The site on bacterial PurS, a subunit of phosphoribosylformylglycinamidine synthase, poses a problem of mixed chemistry. Its leucines and isoleucines lie mostly on loops, interspersed with lysine, glutamine and asparagine, and a stretch of helix adds more of both kinds of surface. A binder has to cover the nonpolar side chains without stranding the polar ones away from water or a partner.

Target sequence: MRIKILIRLKNQILEPQGKVIEQSLKSLGFEDFSNIRQGKLIEIDLPDSLNEEERSKKIDAACKKLLVNEIIEEYEVLG

The starting design, a helical minibinder of 75 residues: GPLNPKVVAQLYPLFAAQYRKFGYSEEEIAEEHEIFIEFLVENIDLNDPQQVRDLLDAYGLDFDEMYDLIRKLRQ

Modelled complex:
Amino acid sequence: MRIKILIRLKNQILEPQGKVIEQSLKSLGFEDFSNIRQGKLIEIDLPDSLNEEERSKKIDAACKKLLVNEIIEEYEVLG
Amino acid sequence: GPLNPKVVAQLYPLFAAQYRKFGYSEEEIAEEHEIFIEFLVENIDLNDPQQVRDLLDAYGLDFDEMYDLIRKLRQ
């Protein structure tokens, strides 16, 4: 089973790479775009033999222990 | 300890100089500086250089330039 994890900076933390993108898009004629933010996508294969509860626990533990700095970031498991 | 307003004022020009390069307006910079200071003092252990570095990296700010001042925010 393919698992997708979105990782973003917490909303209150300003993300300057998004501002750099906004300025570049303005120079290309895209002047209506605002609040551009980047995030990370991590994809992981887990055995199909794991049930939903087992998968959720393993993914959450991996996020909290390594994949996500929960002081400054948040995550969402897709699907 | 209470927030040291002199240290907040010393951090502002460093924050503002970098955020002007990113293309923020002066109004945005003033507002975002307050949010940055609030997040820093409420969520970060200021005596843990790695936590401060991680936040500064996320904000696109220079650790070597700002950390000594940040340590003094509550002195």
């Amino acid at each position: 089973m393919r698992i997708k994890i979105l990782i973003r900076l917490k909303n209150q933390i300003l993300e300057p790479q998004g501002k750099v993108i906004e300025q570049s898009l303005k120079s290309l004629g895209f002047e209506d775009f605002s609040n551009i933010r980047q995030g990370k996508l991590i994809e992981i294969d887990l055995p199909d033999s794991l049930n939903e509860e087992e998968r959720s626990k393993k993914i959450d533990a991996a996020c909290k222990k390594l994949l996500v700095n929960e002081i400054i970031e948040e995550y969402e498991v897709l699907g | 300890g209470p927030l040291n307003p002199k240290v907040v004022a010393q951090l502002y020009p460093l924050f503002a100089a970098q955020y002007r390069k990113f293309g923020y307006s002066e109004e945005e910079i003033a507002e975002e500086h307050e949010i940055f200071i609030e997040f820093l003092v409420e969520n970060i252990d200021l005596n843990d250089p790695q936590q401060v570095r991680d936040l500064l990296d996320a904000y696109g700010l220079d650790f070597d330039e700002m950390y000594d001042l940040i340590r003094k925010l509550r002195q």

All structures and statements about binding here come from computation, not from experiment. Each mutant is made from the incumbent, meaning the best design so far, and is compared with it.

## Mutant 1: F39Y

F39, on binder helix 2, rests against target Q12, I13 and I72. Making it a tyrosine is predicted to weaken binding severely, and the mutation is dropped. The mutant cannot be placed reliably on the target, so there are no new contacts to read. The added hydroxyl may be costly to accommodate beside the two isoleucines.

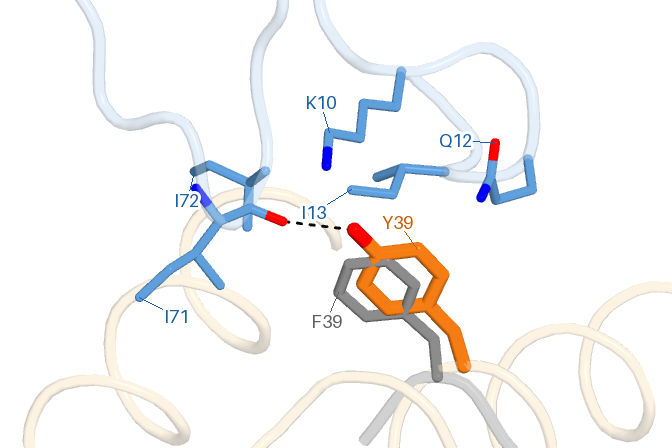
F39Y near target K10, Q12, I13, I71 and I72, with the old side chain in gray, the new one in orange and target residues in blue. Each close-up shows one of several predicted models, with close polar atoms joined by dashes; the text counts only contacts that most of the models share.

## Mutant 2: D54Q

D54, on binder helix 3, forms a hydrogen bond with target N69. Glutamine in its place comes out behind in the prediction, so aspartate stays. The bond to N69 survives, which suggests that a shorter, charged side chain makes a better partner than a flexible, neutral amide.

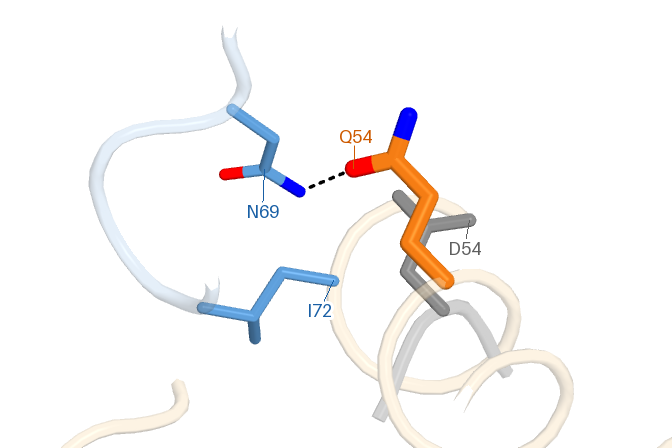
D54Q with target N69 and I72.

## Mutant 3: A58I

A58I enlarges a helix 3 residue whose methyl group meets target L9. The mutation is expected to reduce affinity and is not kept. Isoleucine reaches both L9 and I72, and binder Y59 gains a hydrogen bond to the backbone of target L14. These added contacts do not explain the loss, though crowding by the branched side chain is one possibility.

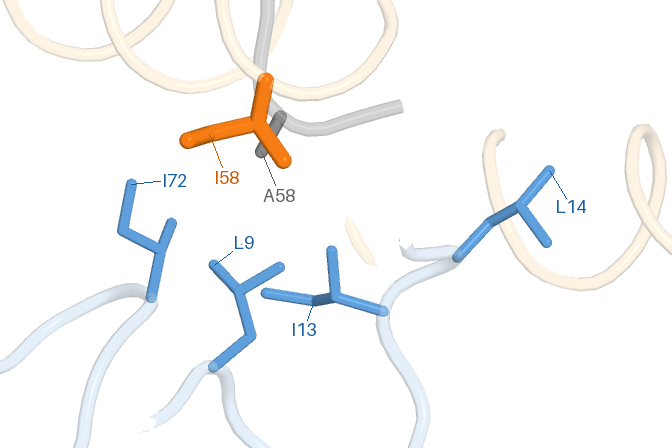
A58I among target L9, I13, L14 and I72.

## Mutant 4: Y59L

The ring of Y59, also on binder helix 3, lies against target I13 and L14. With leucine here, predicted binding is essentially unchanged, and the starting design remains the incumbent. Leucine covers the same pair, so nonpolar contact probably matters more than the ring or its hydroxyl.

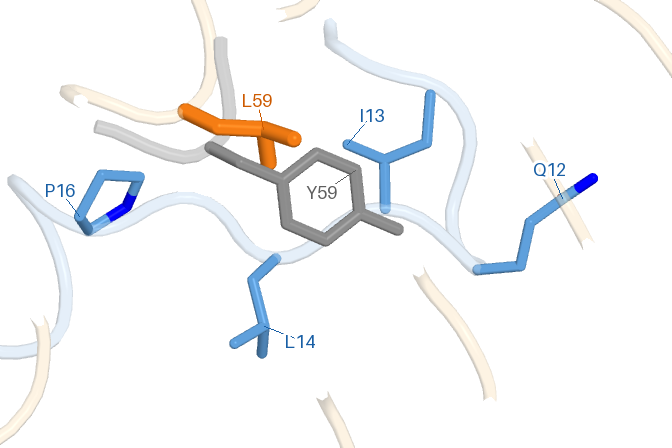
Y59L beside target Q12, I13, L14 and P16.

## Mutant 5: L55S

L55S puts a small polar residue on helix 3, where leucine contacts target I13 and I72. The mutant comes out far behind in the prediction and is discarded. No dependable bound arrangement emerges. Serine likely leaves the two isoleucines poorly covered and offers them a hydroxyl that their side chains cannot use.

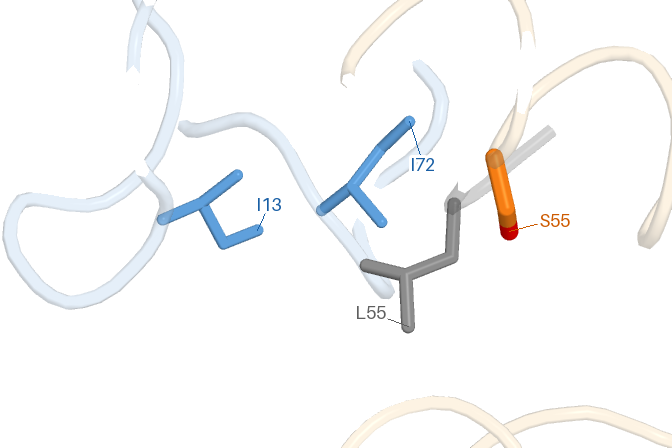
L55S facing target I13 and I72.

## Mutant 6: Y24V+H33F

Binder Y24, in the loop between helices 1 and 2, leans on target L14 and K19, while H33 on helix 2 has no lasting contact with the target. Together, Y24V+H33F is predicted to strengthen binding, and this mutant becomes the incumbent.

V24 only grazes target Q23, F33 stays off the interface, and binder F22 picks up target V20. A smaller loop residue may let the end of helix 1 settle differently, or phenylalanine may improve the binder's own packing. Neither mutation can be credited alone.

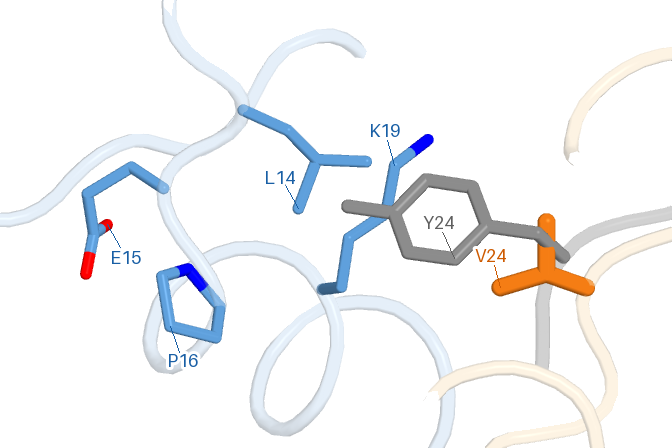
Y24V with target L14, E15, P16 and K19.

## Mutant 7: G23Q

The backbone of G23, in the same binder loop, forms a hydrogen bond with target Q23. A glutamine here is expected to reduce affinity, so glycine is retained. The new residue merely brushes target Q23, and the hydrogen bond is gone. Binder E32 also loses target L14, although binder F22 gains K19 and L55 gains I13. Glycine may permit a loop shape that glutamine disfavors.

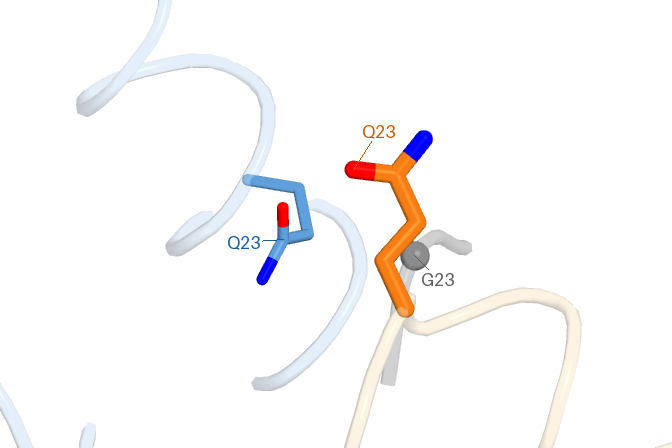
Binder mutation G23Q next to the target's own Q23.

## Mutant 8: F39Y

F39Y is now made in the design carrying Y24V+H33F, where F39 still touches target Q12, I13 and I72. It is predicted to weaken binding and is set aside. This time the contacts can be read: tyrosine keeps Q12 and I13 and forms a hydrogen bond to the backbone of target I71, but loses I72. The polar bond apparently fails to repay the lost nonpolar contact.

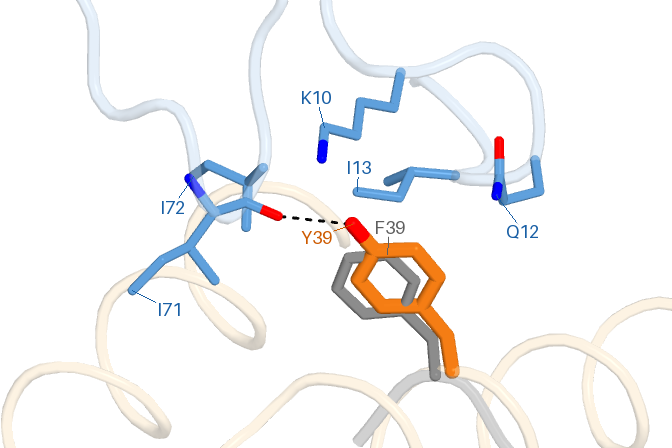
F39Y amid target K10, Q12, I13, I71 and I72.

## Mutant 9: E27K

E27K reverses a charge on binder helix 2, at a position without consistent target contact. The prediction puts the mutant level with the incumbent, which stays. Lysine finds no regular partner on the target either, which probably explains why the sign of the charge matters so little.

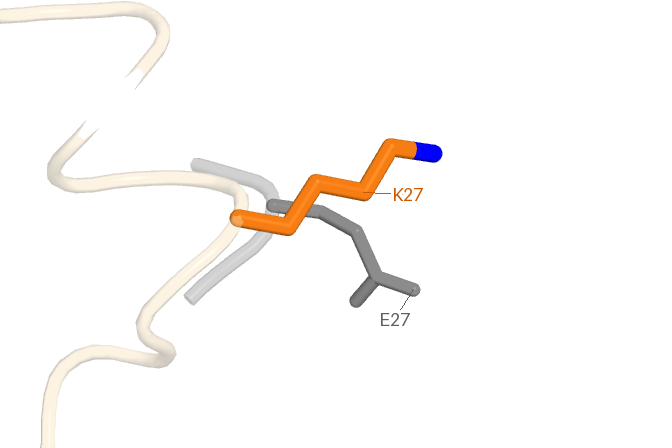
E27K, with no target residue near enough to be drawn.

## Mutant 10: F22Y

F22, on binder helix 1, contacts target V20 in the incumbent. Changing it to tyrosine leaves the expected affinity about where it was, and the mutation is not adopted. The ring still meets V20, and the hydroxyl seems to add nothing in this setting.

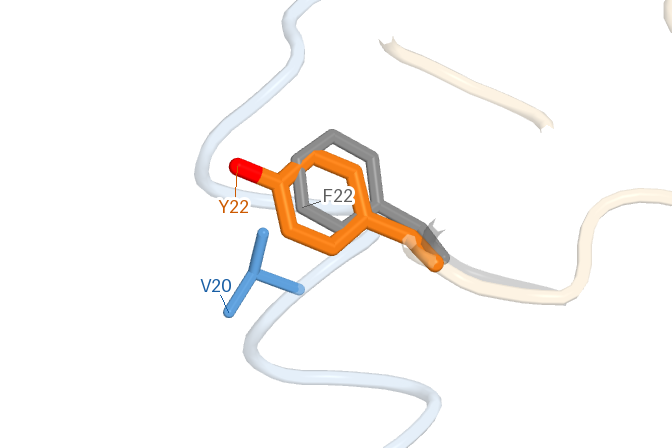
F22Y beside target V20.

## Mutant 11: Y19M

Binder Y19, on helix 1, sits against target L14. Replacing it with methionine is expected to enhance affinity, and Y19M joins Y24V+H33F in the incumbent. The partner is still L14, so the contacts alone do not account for the gain. A flexible, nonpolar chain may fit around the leucine better than a rigid ring does.

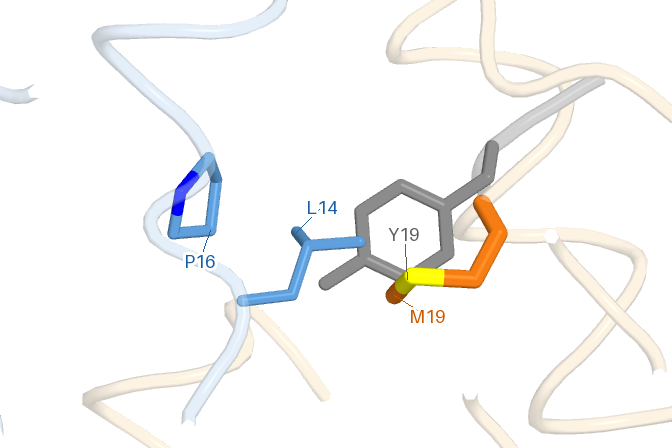
Y19M with target L14 and P16.

## Mutant 12: M19R

M19R exchanges that methionine, which touches target L14, for arginine. The mutation is predicted to weaken binding greatly, so methionine stays. The modelling yields no trustworthy complex. Arginine is also long and flexible, but it presumably brings a charge into a nonpolar spot, and target K19 in the same region could add repulsion.

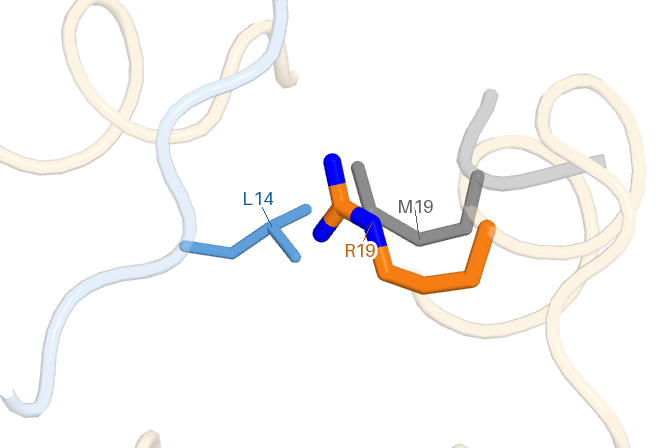
M19R next to target L14.

## Mutant 13: V24I+I35L

In the incumbent, binder V24 now contacts target K19, and I35 on helix 2 contacts target Q12. The conservative pair V24I+I35L makes no real difference to predicted binding and is not carried forward. I24 reaches target L14 as well as K19, L35 only skims Q12, and binder L55 gains target I13. Gains and losses may cancel, or each may be too small to matter.

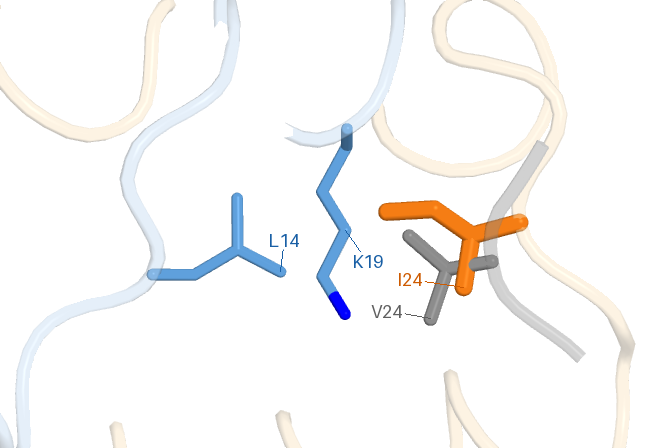
V24I with target L14 and K19.

## Mutant 14: F39W

F39W enlarges the binder ring that at this stage touches target K10, Q12, I13 and I72. The mutant comes out behind in the prediction, and phenylalanine remains. Tryptophan holds K10, Q12 and I13 and, like tyrosine, trades I72 for a hydrogen bond to the I71 backbone. Binder L55 loses I72 too. Both larger rings seem to sit in a way that leaves this isoleucine less well covered.

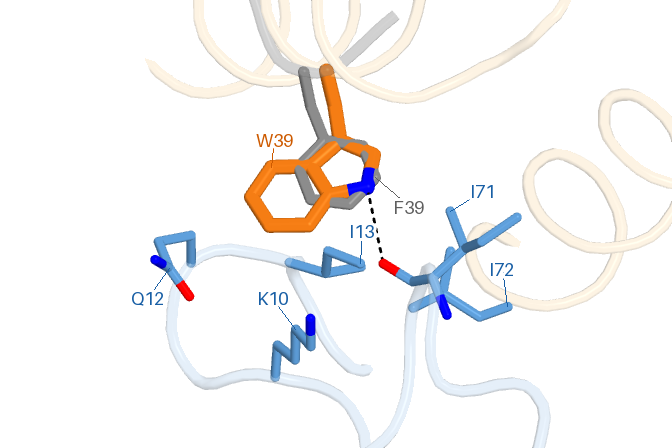
F39W among target K10, Q12, I13, I71 and I72.

## Mutant 15: L55I

Binder L55 touches target I72 in the incumbent. Its isomer isoleucine is predicted to bind about equally well, so the incumbent stands. I55 contacts both I13 and I72. Set beside the serine result, this suggests that the position needs nonpolar bulk but tolerates a change in branching.

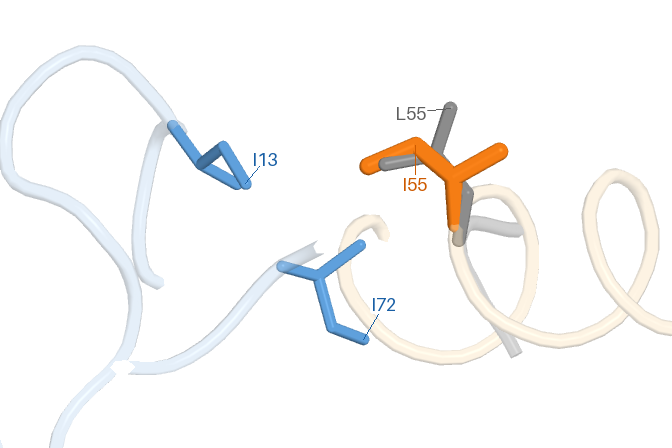
L55I against target I13 and I72.

## Mutant 16: L55I+Y59L

This mutant combines two helix 3 mutations, at L55, which meets target I72, and Y59, which meets target I13 and L14. It ties with the incumbent in the prediction, and neither mutation is kept. I55 covers I13 and I72, while L59 covers I13 and L14. The patch stays in nonpolar company, which may be why the pair is as neutral as each mutation alone.

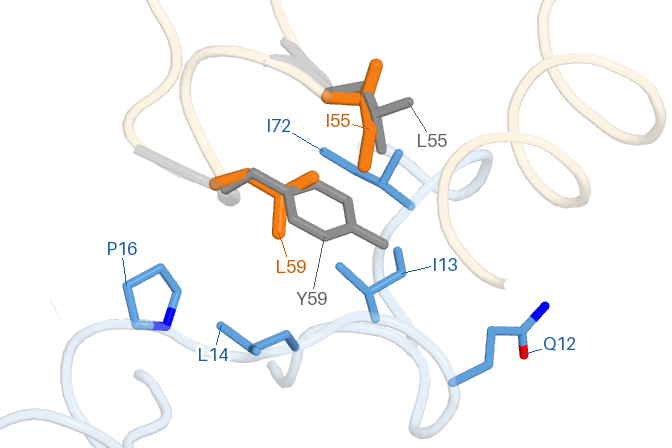
L55I+Y59L with target Q12, I13, L14, P16 and I72.

## Mutant 17: F22Y

F22Y is now made alongside binder M19, in a design where F22 touches target P16 as well as V20. The mutation is predicted to strengthen binding and enters the incumbent. Tyrosine keeps the same partners and shows no new hydrogen bond to the target, so the contacts leave the gain unexplained. Only Y19M separates this design from mutant 10, where F22Y is neutral. The methionine, about a helical turn away, may let the ring sit where its hydroxyl is better accommodated.

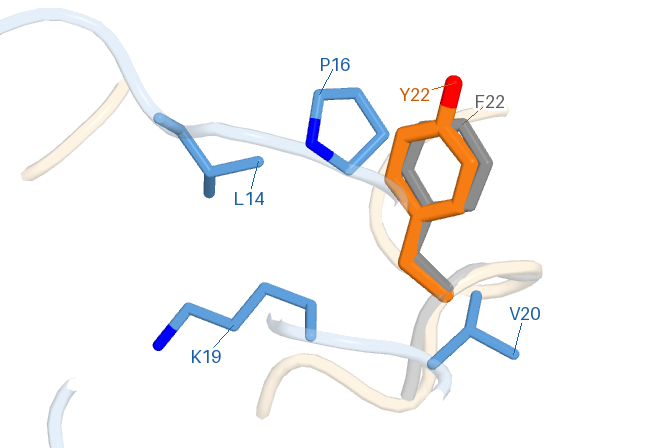
F22Y near target L14, P16, K19 and V20.

## The final design

The best design overall is mutant 17, which carries Y19M+F22Y+Y24V+H33F. It comes out far ahead of the starting design in the prediction, and its interface is modelled with confidence.

Final sequence: GPLNPKVVAQLYPLFAAQMRKYGVSEEEIAEEFEIFIEFLVENIDLNDPQQVRDLLDAYGLDFDEMYDLIRKLRQ

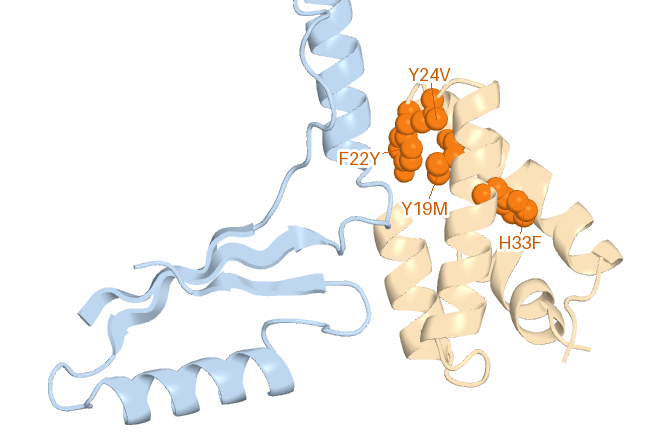
The whole final complex, with the target in pale blue, the binder in pale orange and the side chains that differ from the start as orange spheres.

## What this target wants

The predictions favor well-fitted nonpolar cover for target I13, L14 and I72. At binder position 39 they prefer phenylalanine to tyrosine or tryptophan. Position 55 needs an aliphatic side chain such as leucine or isoleucine, position 59 accepts tyrosine or leucine, and position 58 does better with alanine than isoleucine against target L9. Methionine is the best of the residues tried at 19, facing target L14. With it in place, tyrosine is favored at 22, over target P16 and V20.

Around this core, the favored design keeps binder D54 hydrogen-bonded to target N69 and glycine at loop position 23. Binder V24 and F33 are supported only as a pair. The salt bridge from binder E28 to target K19 is present in both the starting and final designs, though no mutant tests it.

The predictions argue against a charge like arginine's at 19, a small polar residue at 55, and extra bulk at 23, 39 or 58. They also warn against judging a mutation by the contacts it adds: at position 39, a new hydrogen bond to the target backbone appears to be a poor exchange for close packing against I72.